# Mutating a nanobody against a thioesterase domain

A loop glutamate, with an aspartate beside it, forms an acidic patch on the target, a thioesterase domain-containing protein from Pseudonocardiaceae. The site also includes the start of the chain and nearby helices and loops. The binder is a nanobody, with binding loops CDR1, CDR2 and CDR3. All structures and binding effects here come from computer models, and none is measured.

Target sequence: MTVARYFDEVVDQLTLAGIDVTTMDIDISFAQPMRGQLLTDPGTVLRWREDLGWSTGRRSTGPSAHPTQVAGLLASG

Starting nanobody: DVQLQESGGGLVQAGGSLRLSCAASGSISDLILIGWWRQAPGKEREFVARIIDGGITDLADSVKGRFTISIDSAENTLALQMNRLKPEDTAVYYCFALYYGGYWGQGTQVTVSS

In silico complex, binder last:
Amino acid sequence: MTVARYFDEVVDQLTLAGIDVTTMDIDISFAQPMRGQLLTDPGTVLRWREDLGWSTGRRSTGPSAHPTQVAGLLASG
Amino acid sequence: DVQLQESGGGLVQAGGSLRLSCAASGSISDLILIGWWRQAPGKEREFVARIIDGGITDLADSVKGRFTISIDSAENTLALQMNRLKPEDTAVYYCFALYYGGYWGQGTQVTVSS
């Protein structure tokens, strides 16, 4: 299992939820936590850090961020 | 889900050594990564070391040359060998694994006395 494959699974789940991802960026800098982000068509940035999971700045999944849970950060209600 | 259990923490004098172990419930070779983080009193949790894709080792600059990280595939355990310990290494040490999400152990206390 690779980080890139994990991000692909997250993007697949977002697509199933009707959310288009326009940009994917993964930063695998050594000696520090890995980071990444996805830019979505609504304009929301989903930020990822290996130890914290996914976040929009106001909402987060926490570290146990299964790909099926990430679309919930963008849901109203 | 990945369950993680740390062991090997304790009290050691500066200059000494300690070996931490982390037992994982699933095969470590299936994980994106497995590693160690630490949190000292009054500080944020910080990265220590990890193994990526079952083989690529990566250590924080503050521990390079003193700490070694390894996997025992037969025991399905992660180890952290800590040499030349300093009082600044005093912290709770956490095992962390990434698969379909991140999973934390409960932590083990390491105390380095001067």
């Amino acid at each position: 299992m690779t980080v890139a494959r994990y991000f692909d699974e997250v993007v697949d789940q977002l697509t199933l939820a009707g959310i288009d991802v326009t940009t994917m960026d993964i930063d695998i800098s050594f000696a520090q936590p890995m980071r990444g982000q996805l830019l979505t068509d609504p304009g929301t940035v989903l930020r990822w850090r290996e130890d914290l999971g996914w976040s929009t700045g106001r909402r987060s999944t926490g570290p146990s961020a299964h790909p099926t849970q990430v679309a919930g950060l963008l849901a109203s209600g | 889900d990945v369950q993680l259990q740390e062991s090997g923490g304790g009290l050691v004098q500066a200059g000494g050594s300690l070996r931490l172990s982390c037992a994982a419930s699933g095969s470590i070779s299936d994980l994106i990564l497995i590693g160690w983080w630490r949190q000292a009193p009054g500080k944020e949790r910080e990265f220590v070391a990890r193994i990526i894709d079952g083989g690529i080792t990566d250590l924080a600059d503050s521990v390079k040359g003193r700490f070694t990280i390894s996997i025992d595939s037969a025991e399905n355990t992660l180890a952290l060998q800590m040499n030349r310990l300093k009082p600044e290494d005093t912290a709770v040490y956490y095992c962390f694994a990434l698969y379909y999400g991140g999973y934390w152990g409960q932590g083990t206390q390491v105390t380095v006395s001067s």

Numbering runs sequentially along each chain and follows no antibody scheme. Each round mutates the template, the best nanobody so far, and is compared with it.

1. What does I32R + I56T do? The binder's Ile32, in CDR1, rests against the target's Met1, Thr2, Val3 and Tyr6, while Ile56, in CDR2, touches target Phe30. Predicted binding is weaker, so the template stays. Arg32 forms a salt bridge with target Glu9 but leaves Met1, Val3 and Tyr6, and Thr56 makes no lasting contact. The new charge pair probably cannot repay the lost hydrophobic packing.

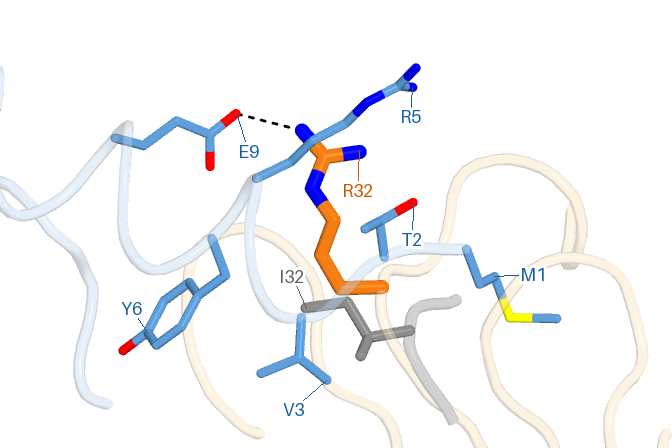
I32R beside target Met1, Val3, Tyr6 and Glu9, with the old side chain gray, the new one orange and target residues blue. In every panel, a dashed line is a polar contact in that particular model; only those that persist from model to model count as bonds in the text.

2. How does L31I + I32L fare? In CDR1, Leu31 only grazes target Met1, and Ile32 covers the target's first residues and Tyr6. The variant scores far below the template, with no reliable placement on the target. Both mutations only rearrange a side chain's branching, so shape may matter here, though either could be responsible.

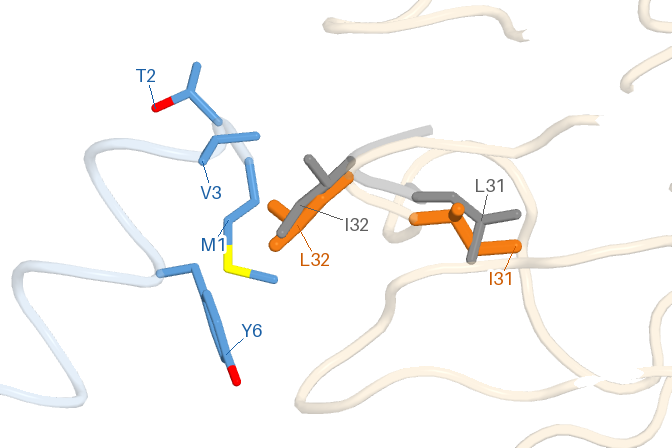
I32L and L31I with target Met1, Thr2, Val3 and Tyr6.

3. What follows from D58W + Y100N? Asp58, in CDR2, touches target Phe30 and hydrogen-bonds to the backbone of Ala31. Tyr100, in CDR3, lies against target Met1, Glu9, His66 and Pro67. The pair ranks worse. Trp58 keeps Phe30 but loses the hydrogen bond, while Asn100 trades the ring's broad contact for a bond to His66. Either loss could explain the drop.

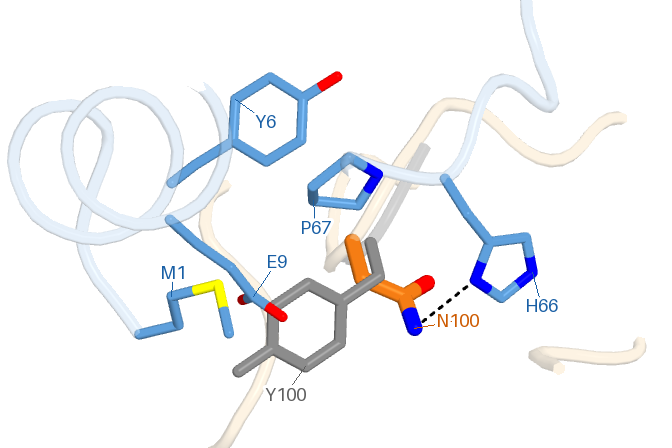
Y100N with target Met1, Glu9, His66 and Pro67.

4. What is the effect of I32D + F96A + Y99N? Binder Ile32 meets the target's first helix. In CDR3, Phe96 lies against target Glu50 and Asp51, the acidic patch, and Tyr99 touches Met1. The predicted effect is strongly negative, and the complex cannot be modelled with confidence. Placing a charge against a hydrophobic surface is a plausible cause, but the mutations cannot be separated.

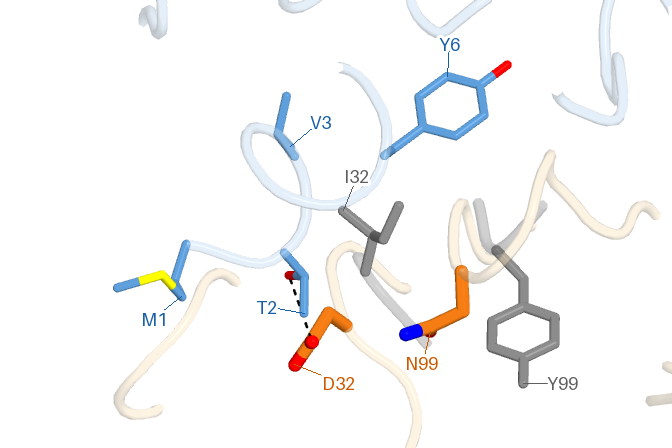
I32D and Y99N with target Met1, Thr2, Val3 and Tyr6.

5. How does I32V + G55R + G101S compare? Binder Ile32 contacts target Met1 through Val3 and Tyr6. Gly55, in CDR2, has no stable contact, and Gly101, in CDR3, brushes target Tyr6 and Pro63 through Ala65. Predicted binding is stronger, and this becomes the template. Val32 keeps isoleucine's partners, Arg55 stays clear, and Ser101 hydrogen-bonds to the backbone of target Ser64. Binder Asp53 also gains contact with target Thr2. A compact side chain at 32 and the added hydroxyl may both help.

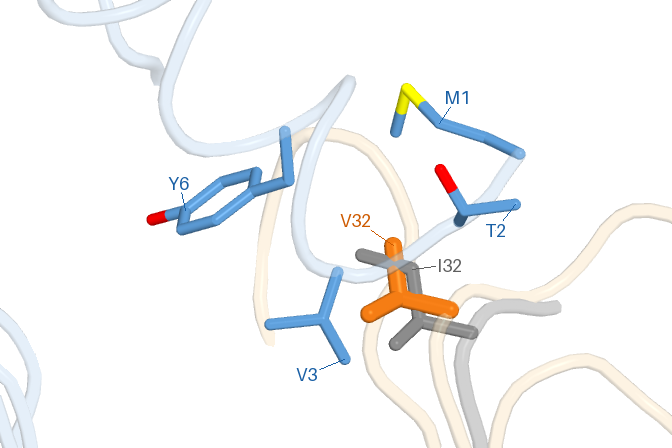
I32V with target Met1, Thr2, Val3 and Tyr6.

6. What happens with D53E + F96E? Asp53, in CDR2, touches target Thr2 and hydrogen-bonds to the backbone of Val3, while binder Phe96 faces the acidic patch. The variant ranks far worse. Glu53 preserves the aspartate's contacts, but Glu96 brings a negative charge close to target Glu50. Repulsion is the likelier explanation.

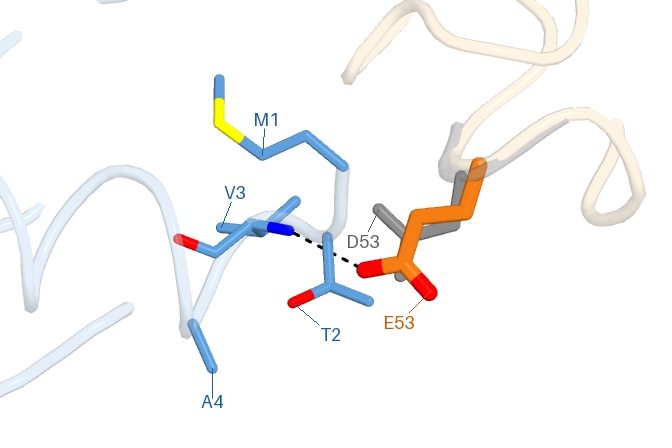
D53E with target Thr2, Val3 and their neighbours.

7. Where does L59E + F96H land? Leu59, in CDR2, skims target Ala31, and binder Phe96 rests on target Glu50 and Asp51. The variant scores above the template and replaces it. Glu59 remains marginal, whereas His96 hydrogen-bonds to the backbone of Glu50. A polar ring plausibly suits this patch, although L59E may contribute too.

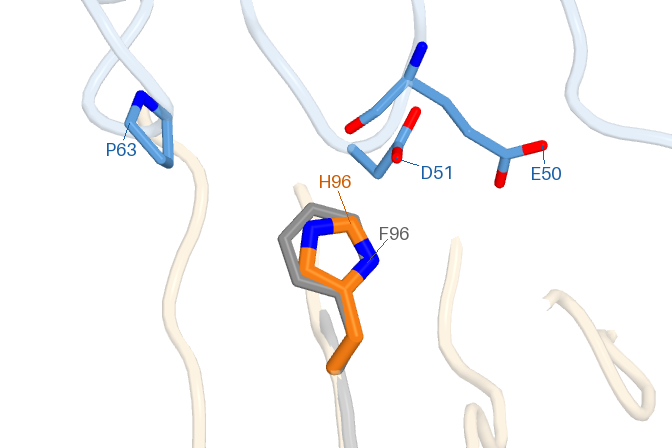
F96H with target Glu50, Asp51 and Pro63.

8. What comes of L98P + Y100K? In CDR3, Leu98 touches target Tyr6 and Trp48, and Tyr100 spans target Met1, Glu9, His66 and Pro67. Predicted binding is much weaker, and no dependable binding arrangement emerges. Proline may distort the loop, and lysine lacks tyrosine's flat surface.

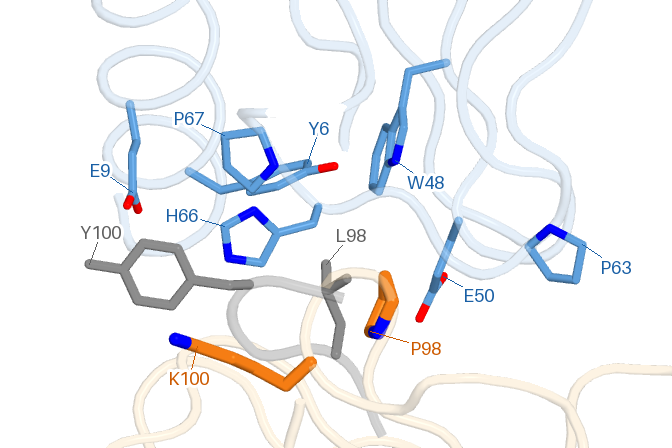
L98P and Y100K with target Tyr6, Glu9, Trp48, His66 and Pro67.

9. What does Y99G change? The binder's Tyr99 leans on target Met1. The predicted effect is positive, and Y99G joins the template. Gly99 makes only faint contact, but binder Tyr100 now hydrogen-bonds to target Glu9, and Leu33, in CDR1, reaches target Val3 and Trp48. Some other contacts fade, including binder Leu98 with Trp48. Removing the ring probably lets its neighbours settle into a better fit.

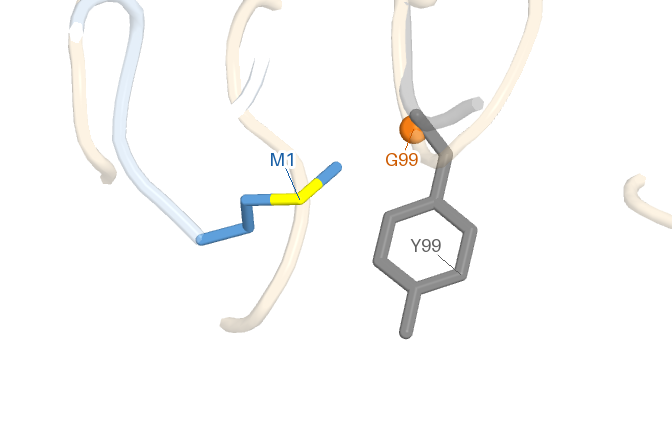
Y99G with target Met1.

10. How does Y100W perform? Binder Tyr100 hydrogen-bonds to target Glu9 and lies along His66 and Pro67. The variant ranks about the same, so tyrosine stays. Trp100 spreads over target Met1, Arg5, Tyr6, Glu9 and Pro67, but the hydrogen bond goes, and binder Leu33 leaves target Val3 and Trp48. Gains and losses seem to cancel.

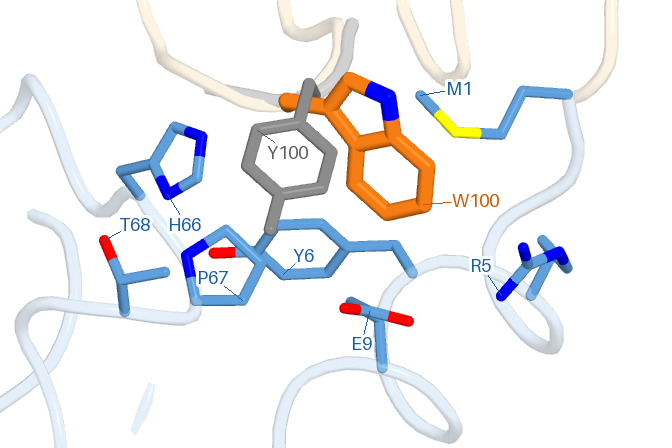
Y100W with target Met1, Arg5, Tyr6, Glu9 and Pro67.

11. What about L33I + R50P + Y100F? Binder Leu33 touches target Val3, Trp48 and Glu50. Arg50, in CDR2, forms a salt bridge with that glutamate and bonds to the backbone of target Ser29 and Gln32. Binder Tyr100 bonds to target Glu9. The variant scores far below the template, and its position on the target is uncertain. Losing the arginine's network is a likely cause, though it is not tested alone.

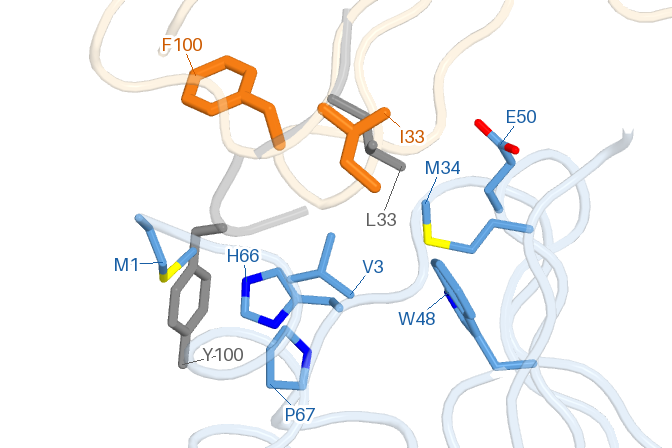
Y100F and L33I, overlaid on the template's pose, with target Val3, Trp48, Glu50, His66 and Pro67.

12. What does V32I + S101G bring? These mutations restore starting residues where binder Val32 touches target Met1 through Val3 and Ser101 now touches target His66. Predicted binding is weaker. Ile32 adds contact with Tyr6, but Gly101 hardly meets the target. Binder Asp30 loses its backbone bond to target Met1, and binder Leu33 slips off Val3 and Trp48. At least one of Val32 and Ser101 therefore appears useful.

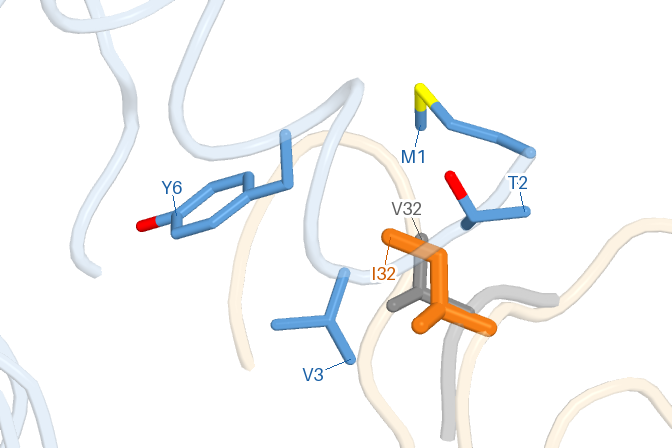
V32I with target Met1, Thr2, Val3 and Tyr6.

13. How does G102R turn out? Gly102, in CDR3, makes a backbone-to-backbone hydrogen bond with target Ser64. The mutant ranks far worse. Arg102 bonds to the backbone of target Asp51, Leu52, Gly62 and Pro63, yet the Ser64 bond disappears, as does binder Ser101's contact with target His66. The loop probably needs glycine's small size or flexibility to lie close.

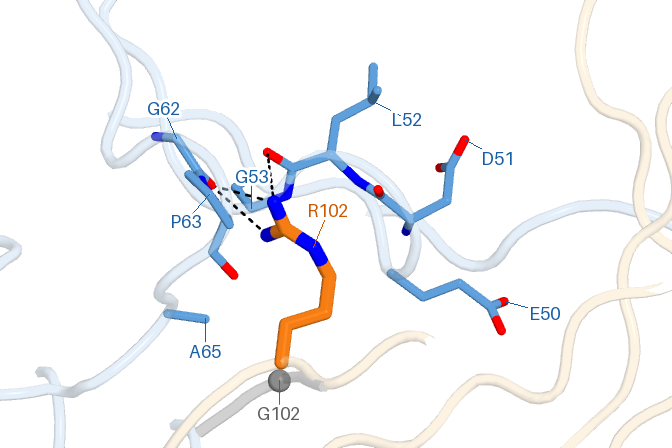
G102R with target Asp51, Leu52, Gly62 and Pro63.

14. What results from D53H + H96K + S101L? Binder Asp53 and His96 bond to the backbone of target Val3 and Glu50 respectively, and Ser101 touches target His66. The predicted effect is strongly negative, with no trustworthy model of the complex. Lysine might seem suited to the acidic patch, but here its effect cannot be separated from possible crowding at 53 and 101.

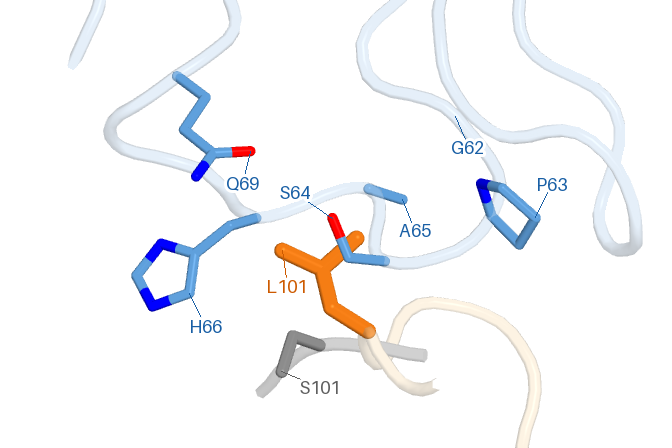
S101L, overlaid on the template's pose, with target Pro63, Ser64, Ala65 and His66.

15. What does I52F do? Ile52, in CDR2, sits against target Phe30 and Met34. The mutant scores level with the template, which is kept. Phe52 also reaches target Ile28, but CDR1 loses contacts with target Met1, Val3 and Trp48. The ring seems to fit without any net benefit.

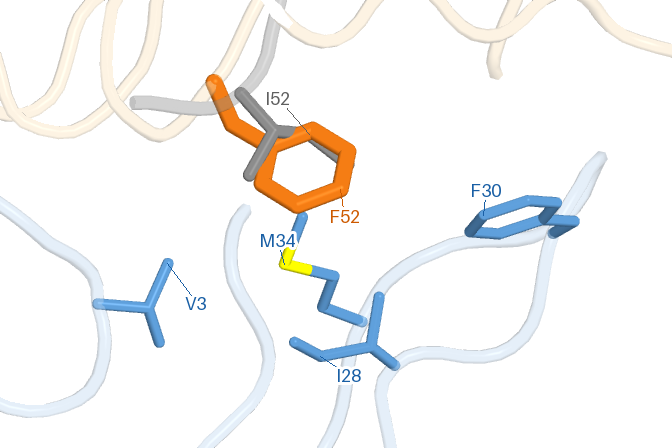
I52F with target Ile28, Phe30 and Met34.

16. How does L31V + D53N compare? Binder Leu31 brushes target Met1, while Asp53 touches target Thr2 and bonds to the backbone of Val3. Predicted binding is much weaker. Val31 loses contact, Asn53 only grazes Thr2, and the backbone bonds made by binder Asp30, Asp53 and His96 vanish. A carboxylate may be preferred at the start of the target's helix, but the change at 31 could also matter.

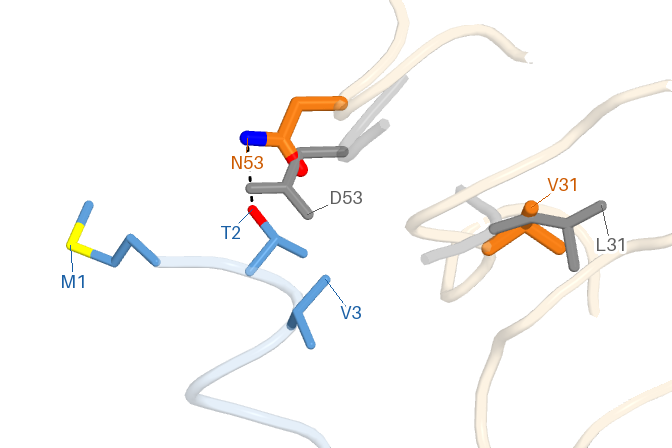
D53N and L31V with target Met1, Thr2 and Val3.

The best design overall is the template from round 9, carrying I32V + G55R + L59E + F96H + Y99G + G101S. Its interface is modelled with confidence, and its predicted binding is far stronger than the starting nanobody's.

Final nanobody: DVQLQESGGGLVQAGGSLRLSCAASGSISDLVLIGWWRQAPGKEREFVARIIDGRITDEADSVKGRFTISIDSAENTLALQMNRLKPEDTAVYYCHALGYSGYWGQGTQVTVSS

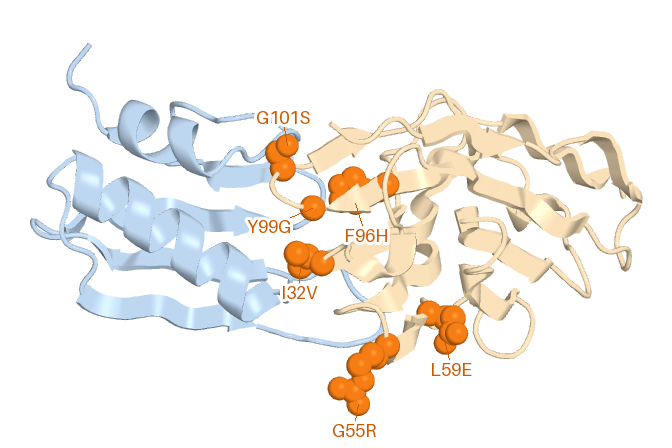
The final complex, with the target pale blue, the binder pale orange and side chains that differ from the start as orange spheres.

Near the start of the target chain, the predictions favor a compact hydrophobic residue at binder position 32, Leu33 against target Val3 and Trp48, and Asp53 bonded to the Val3 backbone. Around target Glu50, they favor the binder's Arg50 salt bridge and a polar ring at 96. Target Phe30 accepts isoleucine or phenylalanine at binder position 52. In CDR3, the preferred pattern is glycine at 99 and 102, serine at 101, and tyrosine or tryptophan at 100, facing target Glu9 and Pro67. Binder Asp58 and the framework's Trp37, Phe47 and Trp104 complete the modelled interface, though the framework residues are untested.

The predictions argue against bulk at binder position 102 and, less firmly because the mutations come in groups, against charge at 32, an acid at 96, proline at 50 or 98, and loss of the ring at 100. Added contacts offer no predicted gain when they displace those already holding the loops in place.